# Side-chain swaps in a nanobody against eIF2B subunit alpha

The target was translation initiation factor eIF2B subunit alpha from *Caenorhabditis elegans*.

Target sequence: MVQESIISSFRGKLENDPSKSTSLATVETLLEVLDRSRATTVAEFQNELNQVVAALEKTDYSSTSIRSAADLFTRFTSLAPAALLDQEDFSQVLDLYRQRARSFIKNVRGSRAKISKCARLFFTHHMNILTHSYSKVVLETILDAHKSGYHLHVWVTESQPDASGKLVFEELKKNGVPTTLVLDSCVGYVMERIQAVLVGAEGVMETGGIINKIGTVNVCIIAKSRHVPVYVCAETIKFVREFPLNQADIPQEFKYRTSVIERNNLELEHPDVDYTAPEFLTLIITDVGAMKPEAVGEELIKMYI

Starting nanobody, numbered sequentially along the chain: QVQLQESGGGLVQAGGSLRLSCTTSGRTFSSYAFSWFRQAPGEEREFVGAISWSGGSTDYADSVKGRFTISRDNAKNTFYLQMNSLKTEDTAVYYCAADYRYYSGEFLDSTEYDYWGQGTQVTVSS

A model of the two together, with the target as the first chain:
């Protein structure tokens, strides 16, 4: 009954905000558990969290994203001073955990602004940028650069089949950004006019490769062949400990949108995402700074140790 | 582990020039961004400037802009600070620091770096 209420809250977060990552929804849901907790020991609280995480992992959403975000949440919230852990009243420990969890989630929500500011280091005057799919962090980054006086021209792919690139195009035009909408098949046609590719990620793999909207690997291969840098804007909460070598290695929960159950007929090979190997990427621009793809593993170590 | 070693410090007259070098051993040099910090006696470490992995992006403290230039030579695993038009207030111990992350000055405080050299003294006489 309590687990059903928490699972419903988790699903609601993702269903009511299509741009919200599974990772963010997970940590917000774990904060709700923490807020309601009446645990009297650390072990009791950890068991409570573990049971909720196990229940979330049985949903149709990415178990990899859920586990990675939950491990990060637990690590951040459970690093309490030893002196406080000796307190007679465990409610003070829980209040510290709540405070740390709220600070953590606030920092996660503030990550887009940090990424936008960092990305400005890599823009130049009169820059032609190509972007694929809808990413709130990429959109915010472009708008921030525009407001800062960079004279950008943004080339937006349609991003079929969901046509999410049309939403990016309309939002950029509304804000006065010079923008051209192109067919997905025109990436090779326009690439020689492009100075940089800017994309988001649904997941950043430990190898430094990314999982993103179908068509991303094609954009990145073409960019590499034309020596156009590829910048990935991604929050560190999207980093996962996975090692795909090819498209077949993509975790199935990433491949098929939101409910594997609703996408039963997978022999048609209509995946929502693809994998782009780190060799096709130039930099990952994150809330903790820009890094080369091969440094993602080192950041993951610091996040979990 | 990455180890950093500064060299090129010394005594120089005001208005003069000096070039500091920072060499690395251990992990691949091209995977790191580098920064220079300096510390005068009785003061906190002060950011001087930073350079990205490729050398395509640099950032400088306002107090040194136009006078100091940072560069890197990935083939020699060496990171440089060219200091021109030196002033007596530039007198400090200069440290090189490394991180696999790069960000403009707001993220480049000294607490963000795990890898440091031992420092080299620069003294600017009047």
């Amino acid at each position: 009954m309590v687990q059903e209420s928490i699972i419903s809250s988790f699903r609601g977060k993702l269903e009511n905000d299509p741009s919200k990552s599974t990772s963010l929804a997970t940590v917000e849901t774990l904060l709700e558990v923490l807020d309601r907790s009446r645990a009297t020991t650390v072990a009791e609280f950890q068991n409570e969290l573990n049971q909720v995480v196990a229940a979330l992992e049985k949903t149709d959403y990415s178990s990899t994203s859920i586990r990675s975000a939950a491990d990060l949440f637990t690590r951040f919230t459970s690093l309490a001073p030893a002196a406080l852990l000796d307190q007679e009243d465990f409610s003070q420990v829980l209040d510290l955990y709540r405070q740390r969890a709220r600070s953590f989630i606030k920092n996660v929500r503030g990550s887009r602004a940090k990424i936008s500011k960092c990305a400005r280091l890599f823009f130049t005057h009169h820059m032609n940028i190509l972007t694929h799919s809808y990413s709130k962090v990429v959109l915010e980054t472009i708008l921030d650069a525009h407001k800062s006086g960079y004279h950008l021209h943004v080339w937006v792919t349609e991003s079929q089949p969901d046509a999410s690139g049309k939403l990016v195009f309309e939002e950029l035009k509304k804000n006065g950004v010079p923008t051209t909408l192109v067919l997905d098949s025109c990436v090779g046609y326009v690439m020689e006019r492009i100075q940089a590719v800017l994309v988001g990620a649904e997941g950043v793999m430990e190898t430094g490769g990314i999982i993103n909207k179908i068509g991303t690997v094609n954009v990145c291969i073409i960019a590499k062949s034309r020596h156009v840098p590829v910048y990935v804007c991604a929050e560190t909460i999207k980093f996962v400990r996975e090692f795909p070598l090819n498209q077949a290695d993509i975790p199935q929960e990433f491949k098929y949108r939101t409910s594997v159950i609703e996408r039963n007929n997978l022999e048609l090979e209509h995946p929502d995402v693809d994998y782009t190997a780190p060799e096709f990427l130039t930099l990952i621009i994150t809330d903790v700074g820009a890094m080369k793809p091969e440094a993602v593993g080192e950041e993951l170590i610091k996040m979990y140790i | 582990q990455v180890q950093l070693q500064e060299s090129g410090g010394g005594l120089v007259q005001a208005g003069g020039s000096l070039r500091l070098s920072c060499t690395t051993s251990g992990r691949t040099f091209s995977s790191y961004a580098f920064s220079w910090f300096r510390q005068a006696p009785g003061e906190e470490r002060e950011f001087v400037g930073a350079i990205s992995w490729s050398g395509g992006s640099t950032d400088y403290a306002d107090s040194v802009k136009g006078r100091f230039t940072i560069s890197r030579d990935n083939a020699k695993n060496t990171f440089y600070l060219q200091m021109n038009s030196l002033k007596t207030e530039d007198t400090a111990v200069y440290y090189c620091a490394a991180d696999y992350r790069y960000y403009s000055g707001e993220f480049l405080d000294s607490t963000e770096y795990d890898y440091w050299g031992q420092g080299t003294q620069v003294t600017v006489s009047s």

All structures and outcomes described here were predicted by computation, and none was measured in an experiment.

## Position 100 and its CDR3 neighbours

The first design combined G56D in CDR2 with Y100T in CDR3, and the modelled interaction probably got weaker. Gly56 had made no consistent contact, whereas Tyr100 had lain against target Met291, Ala295, Glu298, Glu299 and Lys302, hydrogen-bonding to Glu299. Threonine is probably too short to span that surface, although the new complex could not be placed reliably.

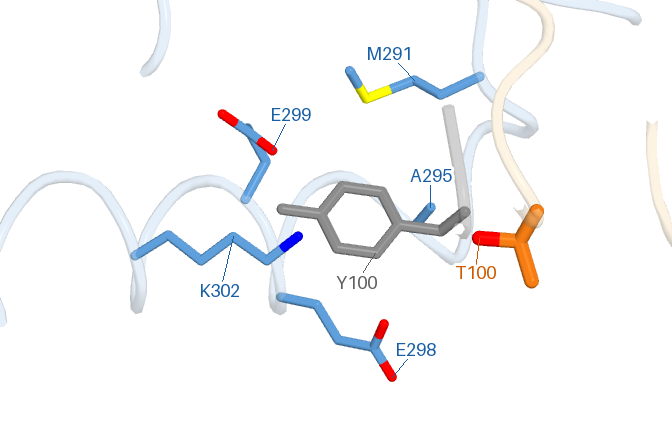
Y100T beside target Met291, Ala295 and Glu299, with the old side chain gray, the new one orange and target residues blue. These views use one predicted model apiece and draw its polar contacts as dashes; the text counts only contacts that most of the models share.

Combining Y100T with F34M in CDR1 and D59Y in CDR2 was expected to reduce affinity greatly. The pose was again uncertain. Of the replaced residues, only Tyr100 had steadily touched the target, but indirect effects of the other swaps could not be excluded.

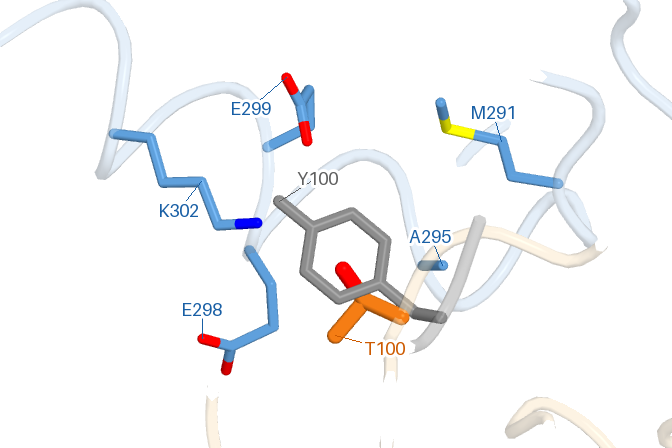
Y100T with target Met291, Ala295, Glu298, Glu299 and Lys302.

With W53Y and Y100N, the modelled interaction became far weaker. Trp53 in CDR2 had covered target Leu283, Ala290, Met291 and Lys292. Shrinking two aromatic residues together plausibly removed too much packing, though no dependable pose showed this.

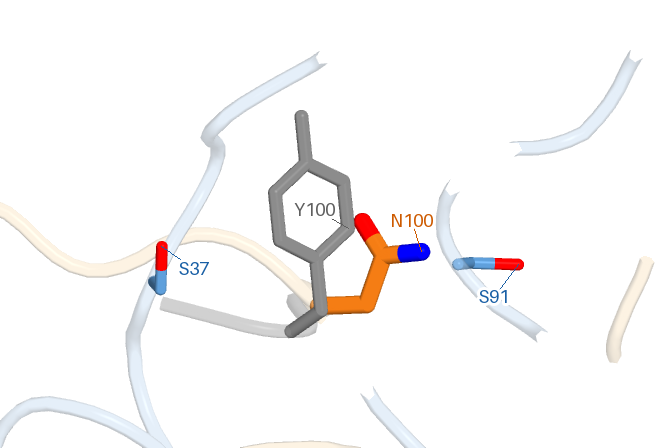
Y100N with target Ser37 and Ser91, the old binder superimposed on the new pose.

Y100T with S104L was also expected to reduce affinity sharply, leaving the starting nanobody as the current lead. Ser104 had rested on target Leu121. Leucine might seem a natural partner for that hydrophobic residue, but the placement was too uncertain to show whether it fitted.

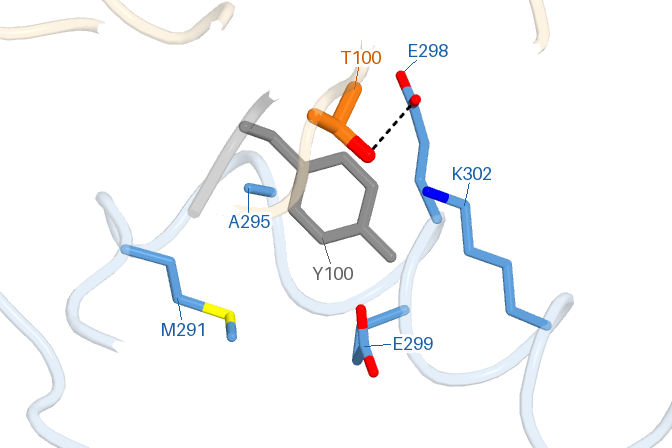
Y100T near target Met291, Glu298 and Lys302.

The next design joined Y100T to Y103F and S104P, and the modelled interaction got stronger. Thr100 only grazed the target, Phe103 traded packing on target Gly289 for light contact with Leu121 and Val288, and binder Arg101 lost its packing on Val288. Pro104, however, reached target Cys118 as well as Leu121. Its nonpolar ring may have suited this helical patch while stiffening CDR3, although its effect was not separated from that of Phe103. All three swaps entered the current lead.

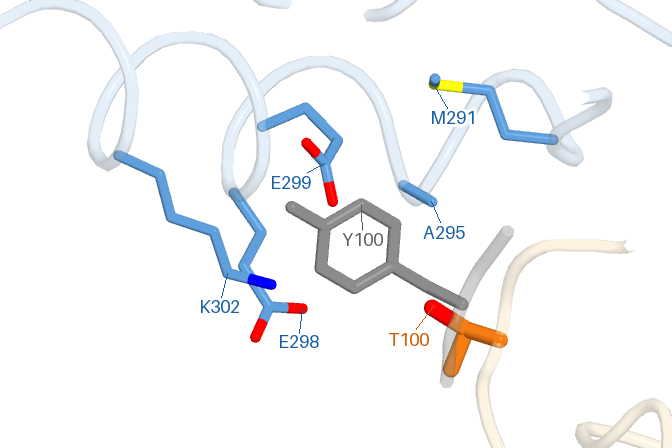
Y100T alongside target Met291, Ala295 and Glu299.

## The loops around target Leu121

F103Y with P104T made the modelled interaction far weaker than in the current lead. The design restored a hydroxyl at position 103 and removed the proline that had met target Cys118 and Leu121. No reliable pose emerged, perhaps because threonine could not constrain the backbone as proline had.

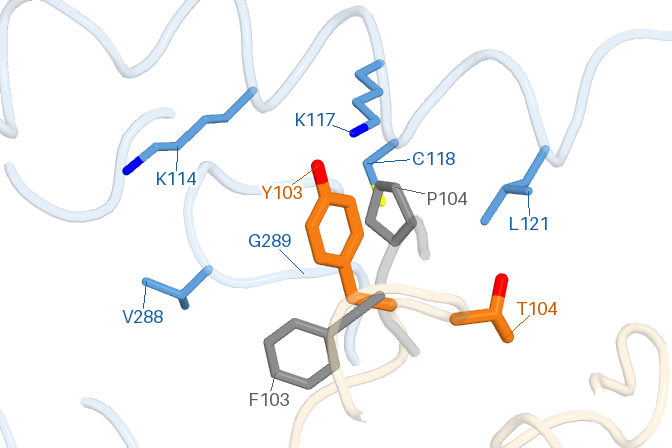
F103Y and P104T with target Cys118, Leu121, Val288 and Gly289.

A large reduction in affinity was likewise expected from F103Y, P104S and F107Y. Phe107 had leaned on target Lys114 and Lys117, but the new contacts could not be assigned. Because the design also reverted positions 103 and 104, it said little about tyrosine at 107.

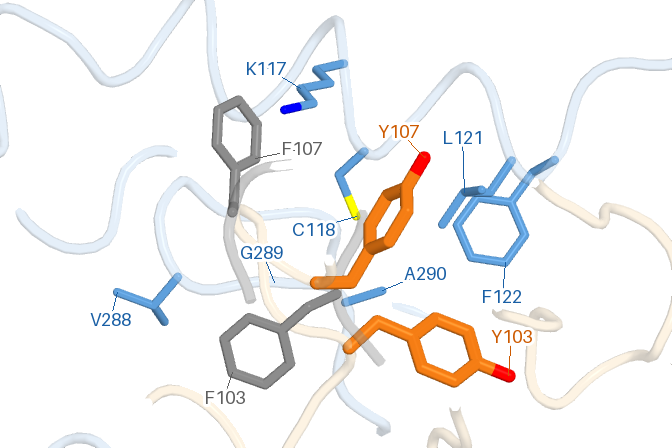
F103Y and F107Y with target Lys117, Cys118, Leu121 and Val288.

When Y102F accompanied F103Y and P104S, the modelled interaction got weaker. Phe102 preserved the packing on target Leu121 and Phe122 and the main-chain hydrogen bond with Ala290. Tyr103 met target Cys118 and binder Arg101 regained Val288, but Ser104 held no lasting contact. The lost proline packing was therefore a plausible cause.

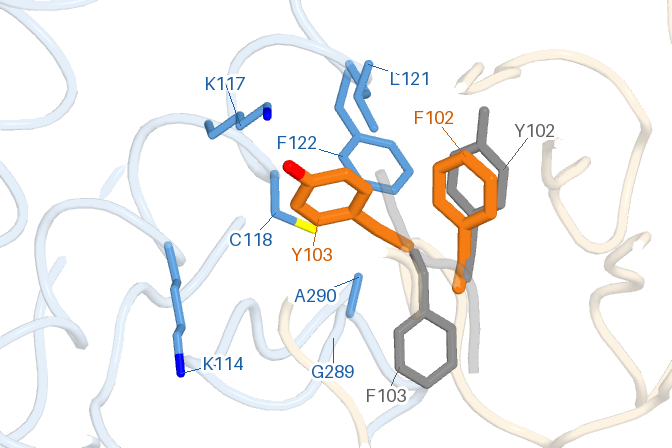
Y102F and F103Y with target Cys118, Leu121, Phe122 and Ala290.

S57Y, together with F103Y and P104S, was expected to reduce affinity severely. Ser57 in CDR2 had hydrogen-bonded to the backbone of target Leu121, a close approach that a bulky tyrosine would struggle to reproduce. The pose was unresolved, and the CDR3 reversions may have contributed as much.

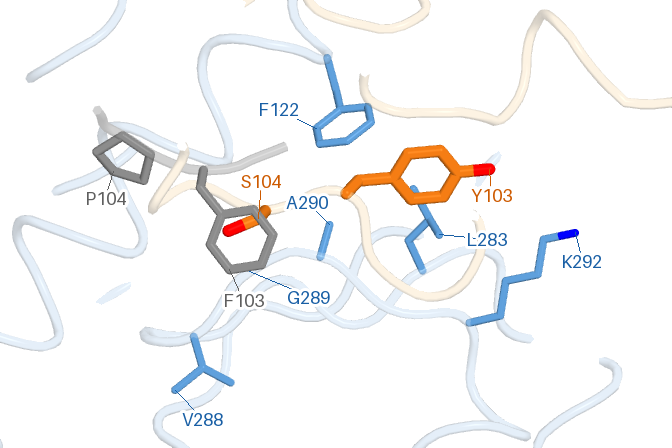
F103Y and P104S with target Phe122, Leu283 and Ala290, the old binder overlaid on the new pose.

A design carrying S31D, F34M and Y102F was expected to enhance affinity, and it became the current lead. In CDR1, Asp31 brushed target Lys292 as serine had, and Met34 made no steady contact. Phe102 kept the tyrosine's contacts, suggesting that the hydroxyl was dispensable beside target Leu121 and Phe122. Binder Phe103 also settled against target Gly289, but these small changes did not clearly explain the gain.

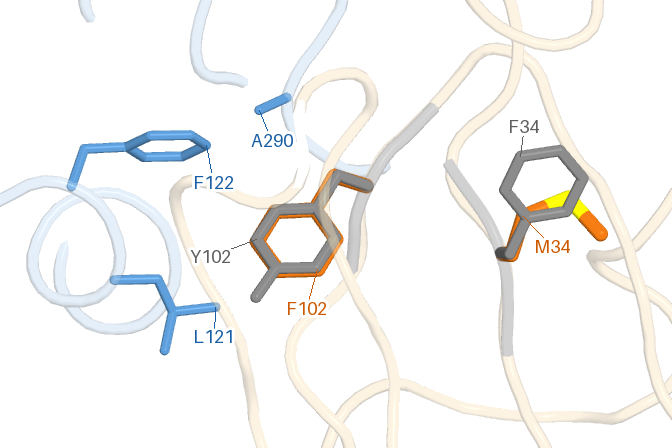
Y102F and F34M with target Leu121, Phe122 and Ala290.

The modelled interaction weakened with R27F in CDR1, G56D and F103Y. Positions 27 and 56 lacked stable contacts before and after, while Tyr103 kept target Gly289 but lost Val288. Target Lys292 gained a backbone hydrogen bond from binder Ser30 and a salt bridge with Asp31, which did not compensate. Every return to Tyr103 had accompanied a predicted loss, suggesting a preference for the less polar ring, although that swap was never made alone.

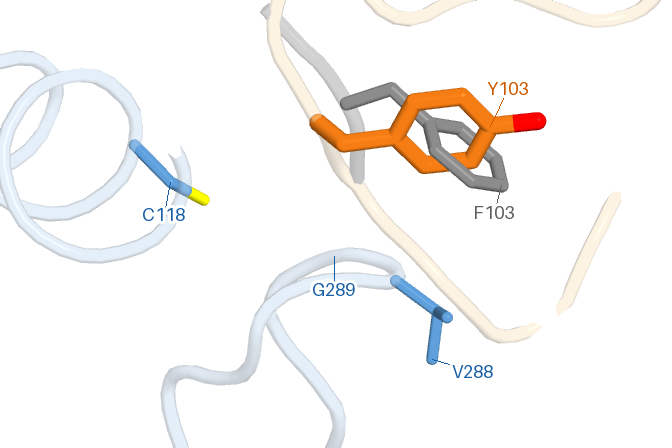
F103Y with target Cys118, Val288 and Gly289.

## The flanks of CDR3: positions 107 and 100

S54Y in CDR2 with F107W was expected to reduce affinity greatly. Tyr54 formed a new hydrogen bond to target Lys292, and Trp107 added Val288 to the existing Lys114 contact. CDR1 gained polar links to target Lys292 and Glu298. However, binder Trp53 and Ser57 both lost their packing on target Phe122, and Ser57 lost its hydrogen bond to Leu121. The larger residue at 54 may have displaced CDR2, at a cost the added contacts could not repay.

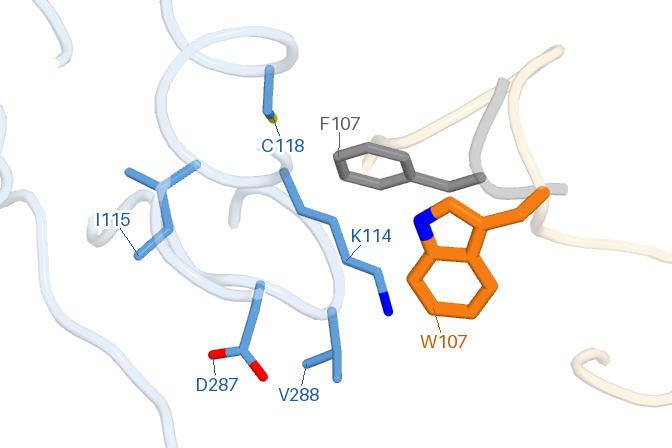
F107W with target Lys114, Cys118 and Val288.

T100R alone left the modelled interaction essentially unchanged and was not retained. Whereas threonine had skimmed target Ala290 and Met291, arginine packed against Ala295 and formed a salt bridge with Glu298. Its charge suited this acidic helix, but the cost of desolvation, or the new proximity of binder Asp31 to target Glu294, may have offset the benefit.

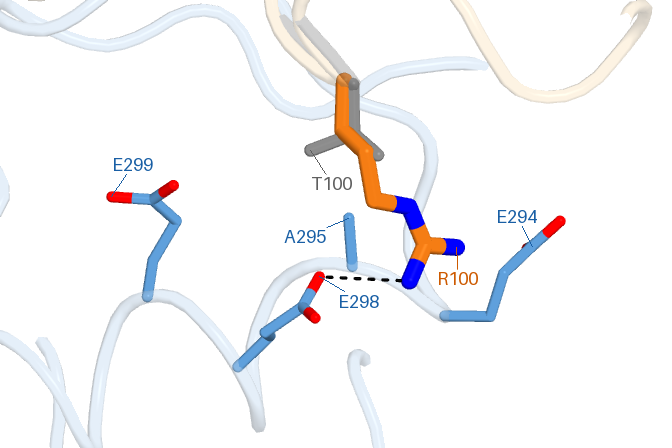
T100R with target Glu294, Ala295, Glu298 and Glu299.

With G56D, T100R and F107W together, the modelled interaction got stronger, and all three swaps were kept. Arg100 again paired with target Glu298, and Asp56 had no steady partner. Where Phe107 had packed only on target Lys114, Trp107 extended across Cys118, Asp287, Val288 and Gly289 too, this time without loss of the CDR2 contacts. Since T100R alone had been neutral, the broader indole ring was the likeliest contributor, though a role for Asp56 remained possible.

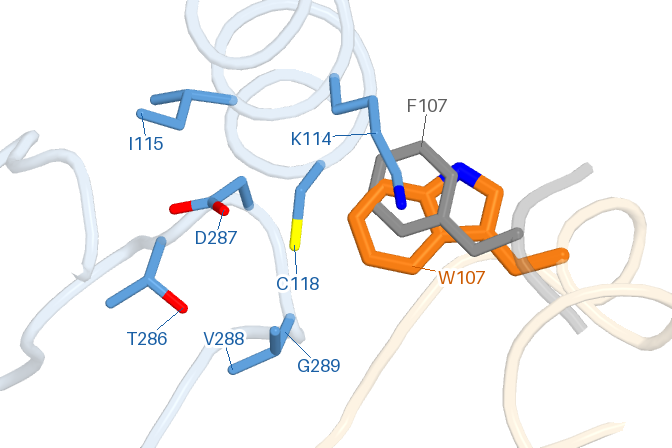
F107W with target Lys114, Cys118, Asp287, Val288 and Gly289.

## The whole interface

This last design was the best overall, with a predicted interaction far stronger than the starting nanobody's. It carried S31D, F34M, G56D, Y100R, Y102F, Y103F, S104P and F107W.

Final sequence: QVQLQESGGGLVQAGGSLRLSCTTSGRTFSDYAMSWFRQAPGEEREFVGAISWSGDSTDYADSVKGRFTISRDNAKNTFYLQMNSLKTEDTAVYYCAADRRFFPGEWLDSTEYDYWGQGTQVTVSS

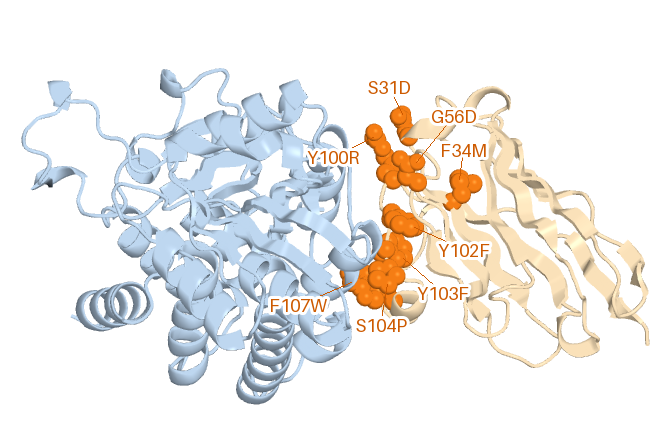
The final complex, with the target pale blue, the binder pale orange and side chains that differ from the start as orange spheres.

The predictions favored a largely nonpolar CDR3 surface against the target's Lys114–Phe122 helix and Asp287–Lys292 loop. This meant an aromatic ring at binder position 102 with its backbone bonded to target Ala290, phenylalanine and proline together at 103 and 104, and tryptophan at 107 provided CDR2 stayed seated. In CDR2, the large Trp53 supplied packing and the small Ser57 a hydrogen bond to the target backbone.

Complementary charges surrounded this core, with binder Arg100, Arg101, Glu106 and Asp114 pairing with target Glu298, Glu299, Lys117 and Lys302, respectively. The predictions disfavored designs that shortened residue 100 without the Phe103–Pro104 pair, undid that pair, or placed tyrosine at 54 or 57. Extra polar contacts did not rescue designs that had lost hydrophobic packing.